# Mutational analysis of an antibody Fv against a spore coat protein

The starting design was an antibody Fv modelled against a helical surface of a spore coat protein from a Syntrophomonadaceae bacterium. All structures, and all judgements of whether a mutation strengthened, weakened or preserved binding, were computed rather than measured.

Target sequence, possibly a single domain: MRKLSQNEVLALNSLLRMEVNGLAISKAVVRAVGDDKLKEMTEAGISTTESRIQGMQQFLAENQIVSGGIQ

Starting Fv: VH: EVQLVESGGGLVKPGGSLRLSCAASGFTIEYSQMHWVRQTPEKRLEWVATIYAPGGSTYFPDSVKGRFTISRDNAKNSLYLQMNSLRAEDTAVYYCARSSSYYDIDYGFAMGVWGQGTTVTVSS VL: DIVMTQTPLSLSVTPGQPASISCKSSQRLLLVDGKDMLNWYLQKPGQSPQLLIYYASNRASGVPDRFSGSGSGTDFTLKISRVEAEDVGVYYCMQSFLIPITFGGGTKVEIK

Residues were numbered sequentially along each chain, not by an antibody convention. Heavy-chain Y31 and P54 rested on target A44, and heavy-chain Y52 on target E50 and S51. Heavy-chain Q33 hydrogen-bonded to target S47 and E50, while heavy-chain Y102 reached target K39 and E43. Light-chain L31, V32 and D33 of CDR-L1 gathered around target V20, and light-chain F97, L98 and I99 of CDR-L3 lay along target Q54, Q57, Q58 and A61.

## 1. Heavy-chain Y102G/light-chain L98V

Relative to the starting baseline, Y102G/L98V made the predicted interaction neither stronger nor weaker. Glycine in CDR-H3 gave up the tyrosine's hydrogen bond to target K39 and its packing there and on E43. The shorter valine only grazed the CDR-L3 site. Neither original side chain appeared essential, although a new contact between light-chain L30 and target G69 may have compensated. The baseline was unchanged.

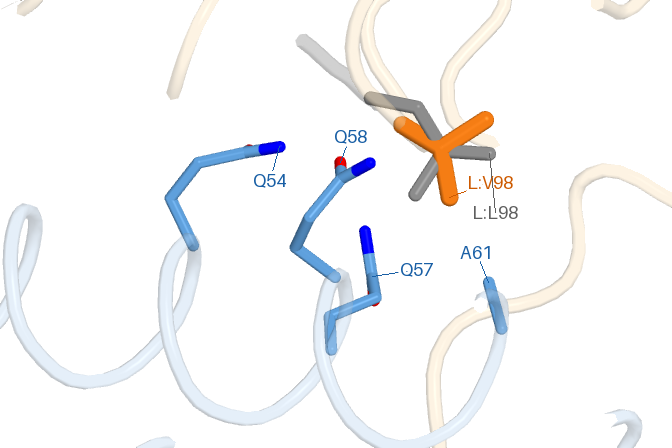
Light-chain L98V beside target Q54, Q57, Q58 and A61, with the old side chain gray, the new one orange and target residues blue. Each close-up shows one of several predicted models, with close polar atoms joined by dashes; a bond that most other predictions lack is treated as absent in the text.

## 2. Heavy-chain S101N/light-chain L30V

S101N/L30V had no appreciable effect on predicted binding. In CDR-H3, asparagine lost the serine's faint contact with target E43, while the CDR-L1 valine brushed target S67 and G68 where leucine had lacked a stable partner. Both positions seemed peripheral in this pose, and neither mutation was kept.

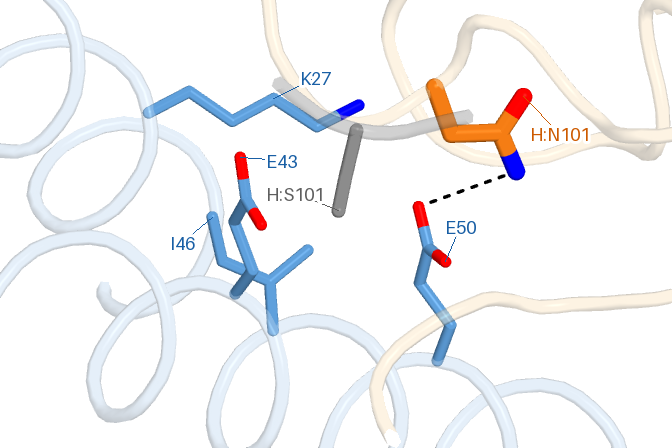
Heavy-chain S101N with target K27, E43, I46 and E50.

## 3. Heavy-chain Y52F/light-chain L31N

Once Y52F/L31N was made, the Fv was expected to grip the target about as tightly as the baseline. The CDR-H2 phenylalanine still lay against target E50 and S51 and also reached Q54, suggesting that the tyrosine hydroxyl was dispensable. Asparagine lost the leucine's packing on target V20 and only skimmed Q57, without evident net cost. The variant was set aside.

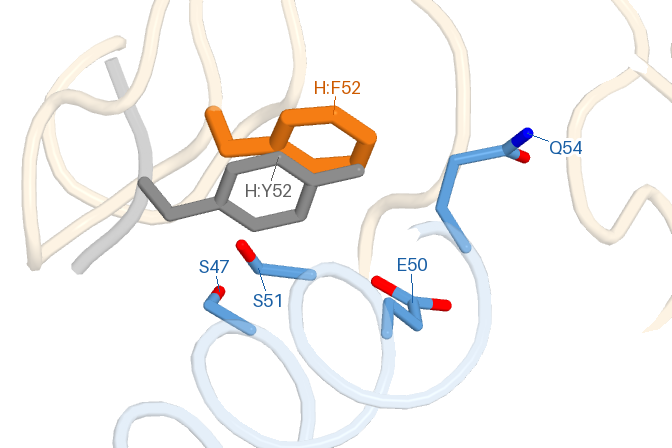
Heavy-chain Y52F with target S47, E50, S51 and Q54.

## 4. Heavy-chain D106T/light-chain F97I

The D106T/F97I variant's predicted affinity decreased, and the baseline stood. Light-chain F97 had packed against target Q57 and formed backbone hydrogen bonds to target Q54 and Q57, whereas heavy-chain D106 had only brushed target R31. The variant could not be placed reliably. A branched isoleucine may have suited the glutamines less than a flat ring did, but the lost charge in CDR-H3 could also have mattered.

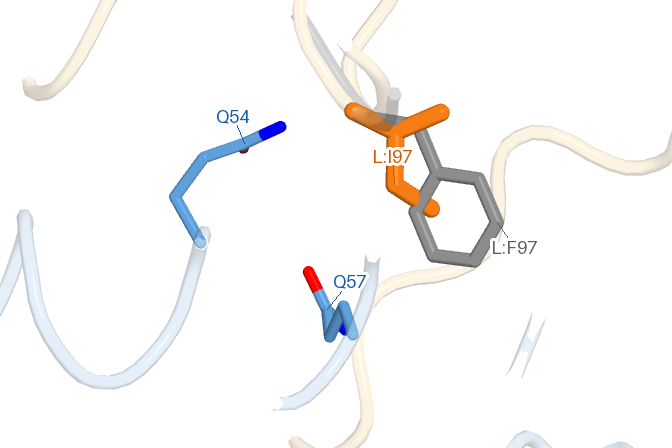
Light-chain F97I with target Q54 and Q57.

## 5. Light-chain V32W/F97N

Variant V32W/F97N behaved in the model as a compromised binder and was discarded. Valine had fitted against target L16, R17 and V20, and phenylalanine against target Q57, but no dependable pose emerged for their replacements. Tryptophan may have been too bulky, or asparagine too small and polar to replace the ring.

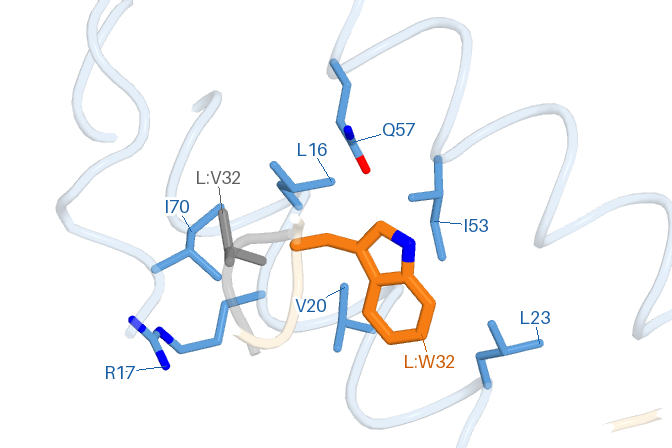
Light-chain V32W with target residues including L16, R17, V20 and L23.

## 6. Heavy-chain S99R/Y102A

With S99R/Y102A, binding was predicted to be better, and this variant became the baseline. Serine had made no lasting contact, whereas the long, positively charged arginine reached from CDR-H3 to form a salt bridge with target E50. Alanine kept contact with target E43 but lost the hydrogen bond to K39. Nearby, heavy-chain S101 gained a hydrogen bond to target E43, and heavy-chain Y103 settled against target K39. Charge complementarity and a less crowded loop may both have contributed.

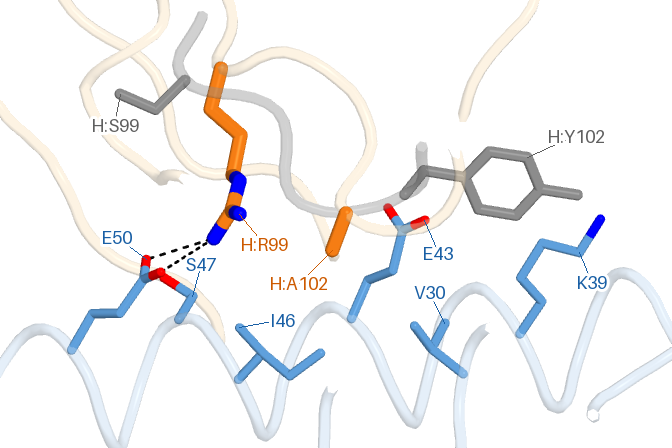
Heavy-chain S99R/Y102A with target V30, K39, E43, I46, S47 and E50.

## 7. Heavy-chain Y59D/S101F

Relative to the baseline, Y59D/S101F made the computed interaction weaker, and it was not retained. The tyrosine in CDR-H2 had hydrogen-bonded to target S51, and the serine in CDR-H3 to target E43. Both hydroxyls were removed, a plausible cause that remained an inference because the variant had no trustworthy pose.

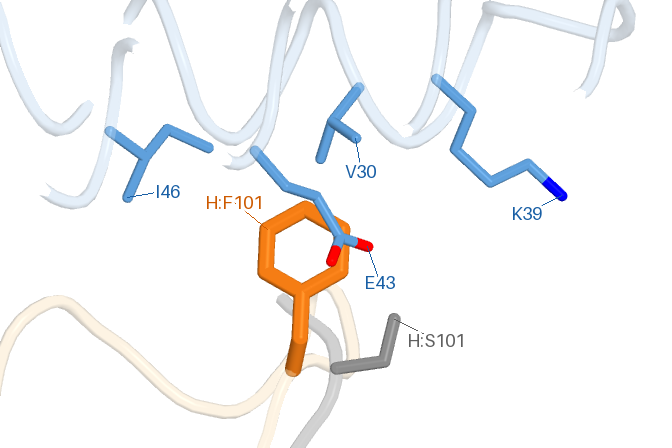
Heavy-chain S101F, laid onto the earlier design's pose, with target V30, K39, E43 and I46.

## 8. Heavy-chain S32Y/Q33N

S32Y/Q33N improved predicted binding, and both CDR-H1 mutations were carried forward. Tyrosine packed against target E43, where serine had lacked a steady contact. The glutamine had by now only grazed target S47 and E50, but the shorter asparagine hydrogen-bonded to both, including the backbone of S47. Heavy-chain R99 lost its salt bridge to target E50 and gained a hydrogen bond to the backbone of target E43. Together the mutations appeared to seat CDR-H1 more closely on the helix, at the expense of contacts from heavy-chain A53 and P54.

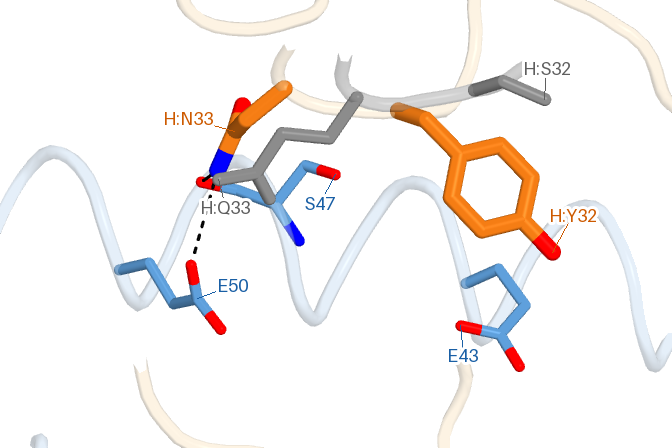
Heavy-chain S32Y/Q33N with target E43, S47 and E50.

## 9. Heavy-chain A102Y/F109Y

Once A102Y/F109Y was made, the Fv was expected to hold the target more loosely than the baseline, which was kept. Heavy-chain Y102 extended the alanine's packing from target V30 to K27 and I46. However, heavy-chain Y109, also in CDR-H3, retained only target E50, losing the phenylalanine's contacts with L23 and I53. Its hydroxyl may have been unwelcome on that nonpolar patch, or the bulkier Y102 may have shifted the Fv, since heavy-chain N33 also lost its hydrogen bonds to target S47.

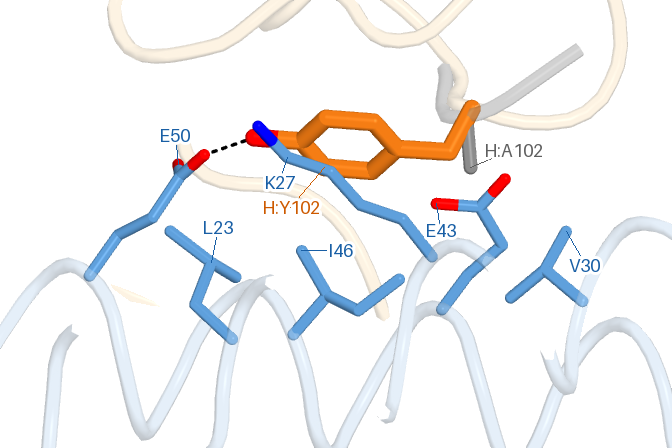
Heavy-chain A102Y with target L23, K27, V30, E43, I46 and E50.

## 10. Heavy-chain R99S/F109Y

The R99S/F109Y variant's computed affinity fell sharply, and it was rejected. In the baseline, arginine formed a salt bridge with target E43, hydrogen-bonded to that residue's backbone and to S47, and lay along I46 and E50. Serine had neither the reach nor the charge for this role, and no reliable pose was obtained. The steeper decline than in variant 9, which shared F109Y, pointed to the arginine as an anchor without isolating its effect.

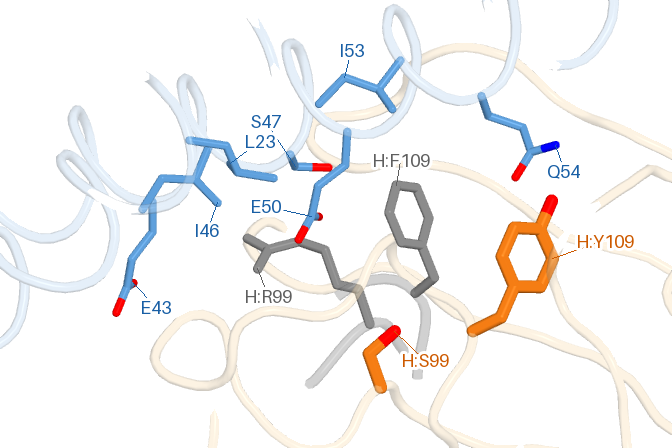
Heavy-chain R99S/F109Y with target residues including L23, E43, S47, E50 and I53.

## 11. Heavy-chain Y52L/I105D

Variant Y52L/I105D was modelled as a poorer binder and was dropped. Leucine kept the tyrosine's contact with target S51 but not those with E50 and Q54, and heavy-chain N33 disengaged from target S47. In CDR-H3, aspartate replaced a marginal contact with target K27 by a salt bridge to R31, which apparently did not offset these losses.

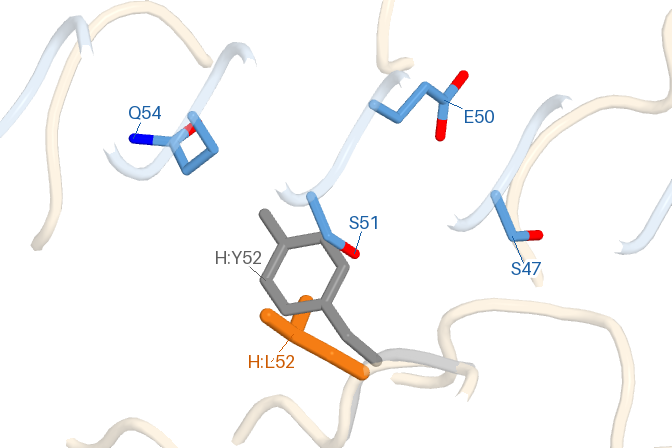
Heavy-chain Y52L with target S47, E50, S51 and Q54.

## 12. Heavy-chain Y103M/I105D

With Y103M/I105D, binding was expected to be better, and the pair entered the baseline. Methionine preserved the packing on target V30 and K39 without the tyrosine's hydrogen bond to the V30 backbone. Aspartate only brushed target R31 this time, but heavy-chain A102 gained a backbone hydrogen bond to that arginine. A flexible methionine may have let CDR-H3 settle, and the acid may have suited the basic surroundings, though their contributions could not be separated.

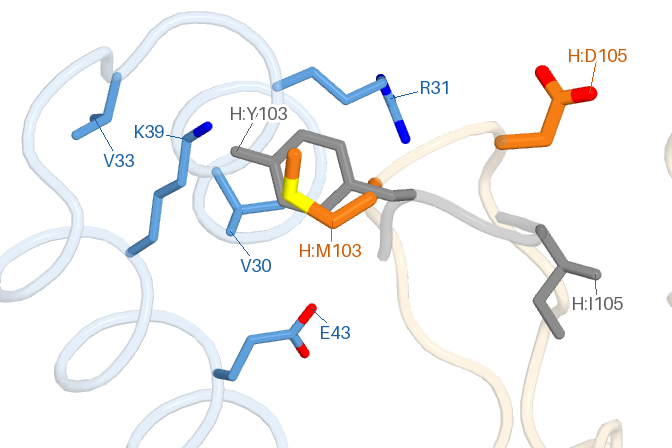
Heavy-chain Y103M/I105D with target V30, R31, V33, K39 and E43.

## 13. Heavy-chain Y52S/light-chain P100S

Relative to the baseline, Y52S/P100S left the predicted interaction about as strong, and it was not adopted. Heavy-chain S52 scarcely reached target S51, on which the tyrosine had rested, but heavy-chain N33 gained a hydrogen bond there. In CDR-L3, where proline had made no stable contact, light-chain S100 and S96 formed backbone hydrogen bonds to target Q58 and Q54, respectively. These gains may have balanced the lost packing.

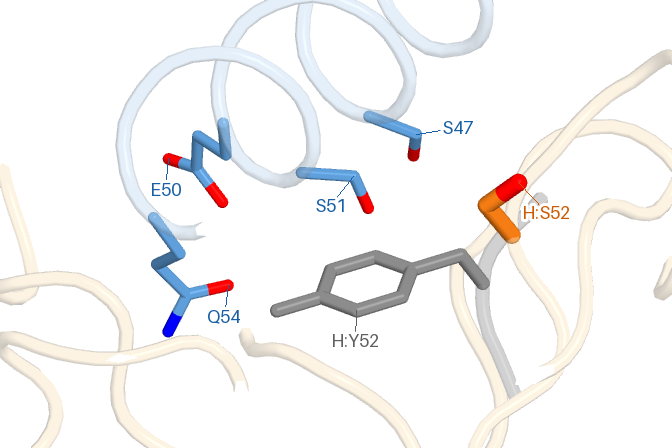
Heavy-chain Y52S with target S47, E50, S51 and Q54.

## 14. Heavy-chain D105W/light-chain V32Q

D105W/V32Q weakened predicted binding, so the baseline remained. Tryptophan packed against target R31, which aspartate had only grazed. Glutamine kept the valine's packing and hydrogen-bonded to target N13, but lacked its backbone bond to target R17. The contacts did not clearly explain the decline; the lost negative charge, or a polar group beside target L16 and V20, may have been responsible.

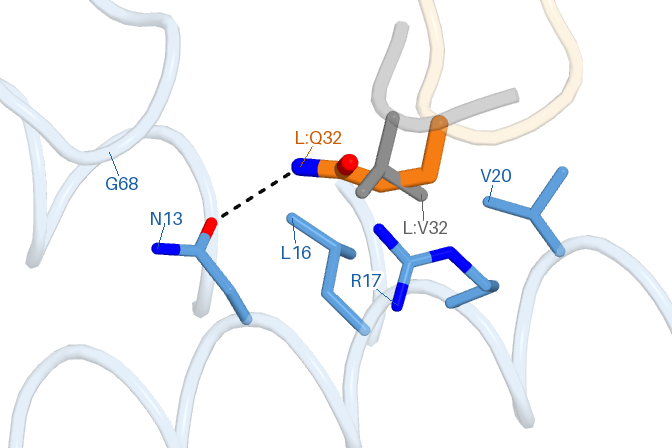
Light-chain V32Q with target N13, L16, R17, V20 and G68.

## 15. Heavy-chain Y32A/M103Y

Once Y32A/M103Y was made, the modelled grip was looser than that of the baseline, and neither mutation was kept. Alanine lost the ring's packing on target E43, while the restored heavy-chain Y103 lay against that glutamate instead of target V30 and K39. Heavy-chain R99 lost its bonds to target E43 and its contact with I46, suggesting that one or both replaced residues had helped to position it.

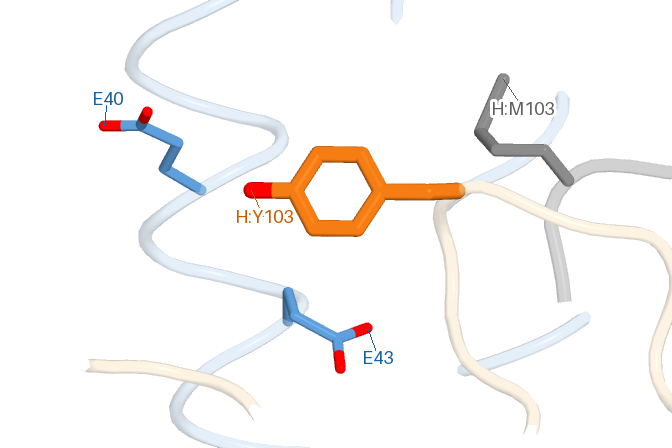
Heavy-chain M103Y, with the old binder laid onto the new pose, beside target E40 and E43.

## 16. Heavy-chain D105Y/light-chain M37E

The D105Y/M37E variant's predicted affinity decreased, leaving the baseline in place. Tyrosine rested on target R31, as tryptophan had, and again the added packing brought no net benefit over aspartate. The CDR-L1 glutamate lost the methionine's slight contact with target Q57 and found no steady partner on the target, so its charge may also have been costly.

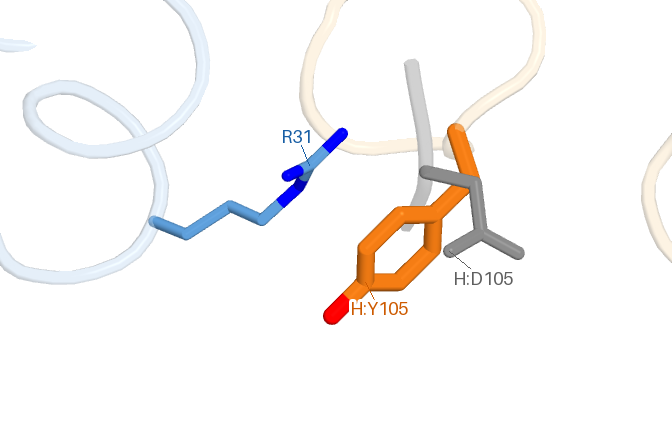
Heavy-chain D105Y with target R31.

## The final design and the target's preferences

The best design was variant 12, which carried heavy-chain S32Y/Q33N/S99R/Y102A/Y103M/I105D and an unchanged light chain. It was predicted to bind far better than the starting Fv, with moderate confidence in the modelled interface.

Final Fv: VH: EVQLVESGGGLVKPGGSLRLSCAASGFTIEYYNMHWVRQTPEKRLEWVATIYAPGGSTYFPDSVKGRFTISRDNAKNSLYLQMNSLRAEDTAVYYCARRSSAMDDDYGFAMGVWGQGTTVTVSS VL: DIVMTQTPLSLSVTPGQPASISCKSSQRLLLVDGKDMLNWYLQKPGQSPQLLIYYASNRASGVPDRFSGSGSGTDFTLKISRVEAEDVGVYYCMQSFLIPITFGGGTKVEIK

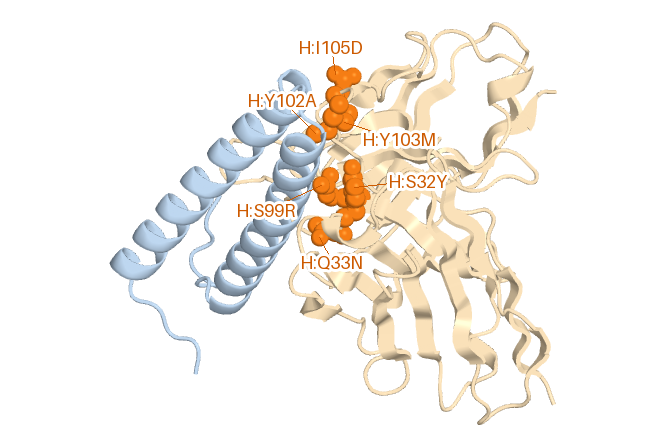
The whole final complex, with the target pale blue, the binder pale orange and side chains that differ from the start as orange spheres.

The predictions favored a heavy chain centered on target E43, S47 and E50. A long, positive side chain at heavy-chain position 99 appeared to anchor it, supported by a ring at 32, a short amide at 33 and a small hydroxyl at 101. Nonpolar heavy-chain F109 covered target L23 and I53, while small A102, flexible M103 and acidic D105 in the same loop suited the region of target V30, R31 and K39. On the light chain, the predictions favored compact, nonpolar V32 against target L16, R17 and V20, and aromatic F97 against target Q57.

Because mutations came in pairs, the changes to avoid were also inferences. The predictions disfavored removing heavy-chain R99 or Y32, adding a hydroxyl to heavy-chain F109, placing rings at heavy-chain 101, 102 or 105, and replacing light-chain V32 or F97. Heavy-chain position 52 followed no simple size rule, since phenylalanine and serine were tolerated but the leucine variant was not. Overall, they favored preserving the hydrogen bonds around target E43 and S47 over adding bulk nearby.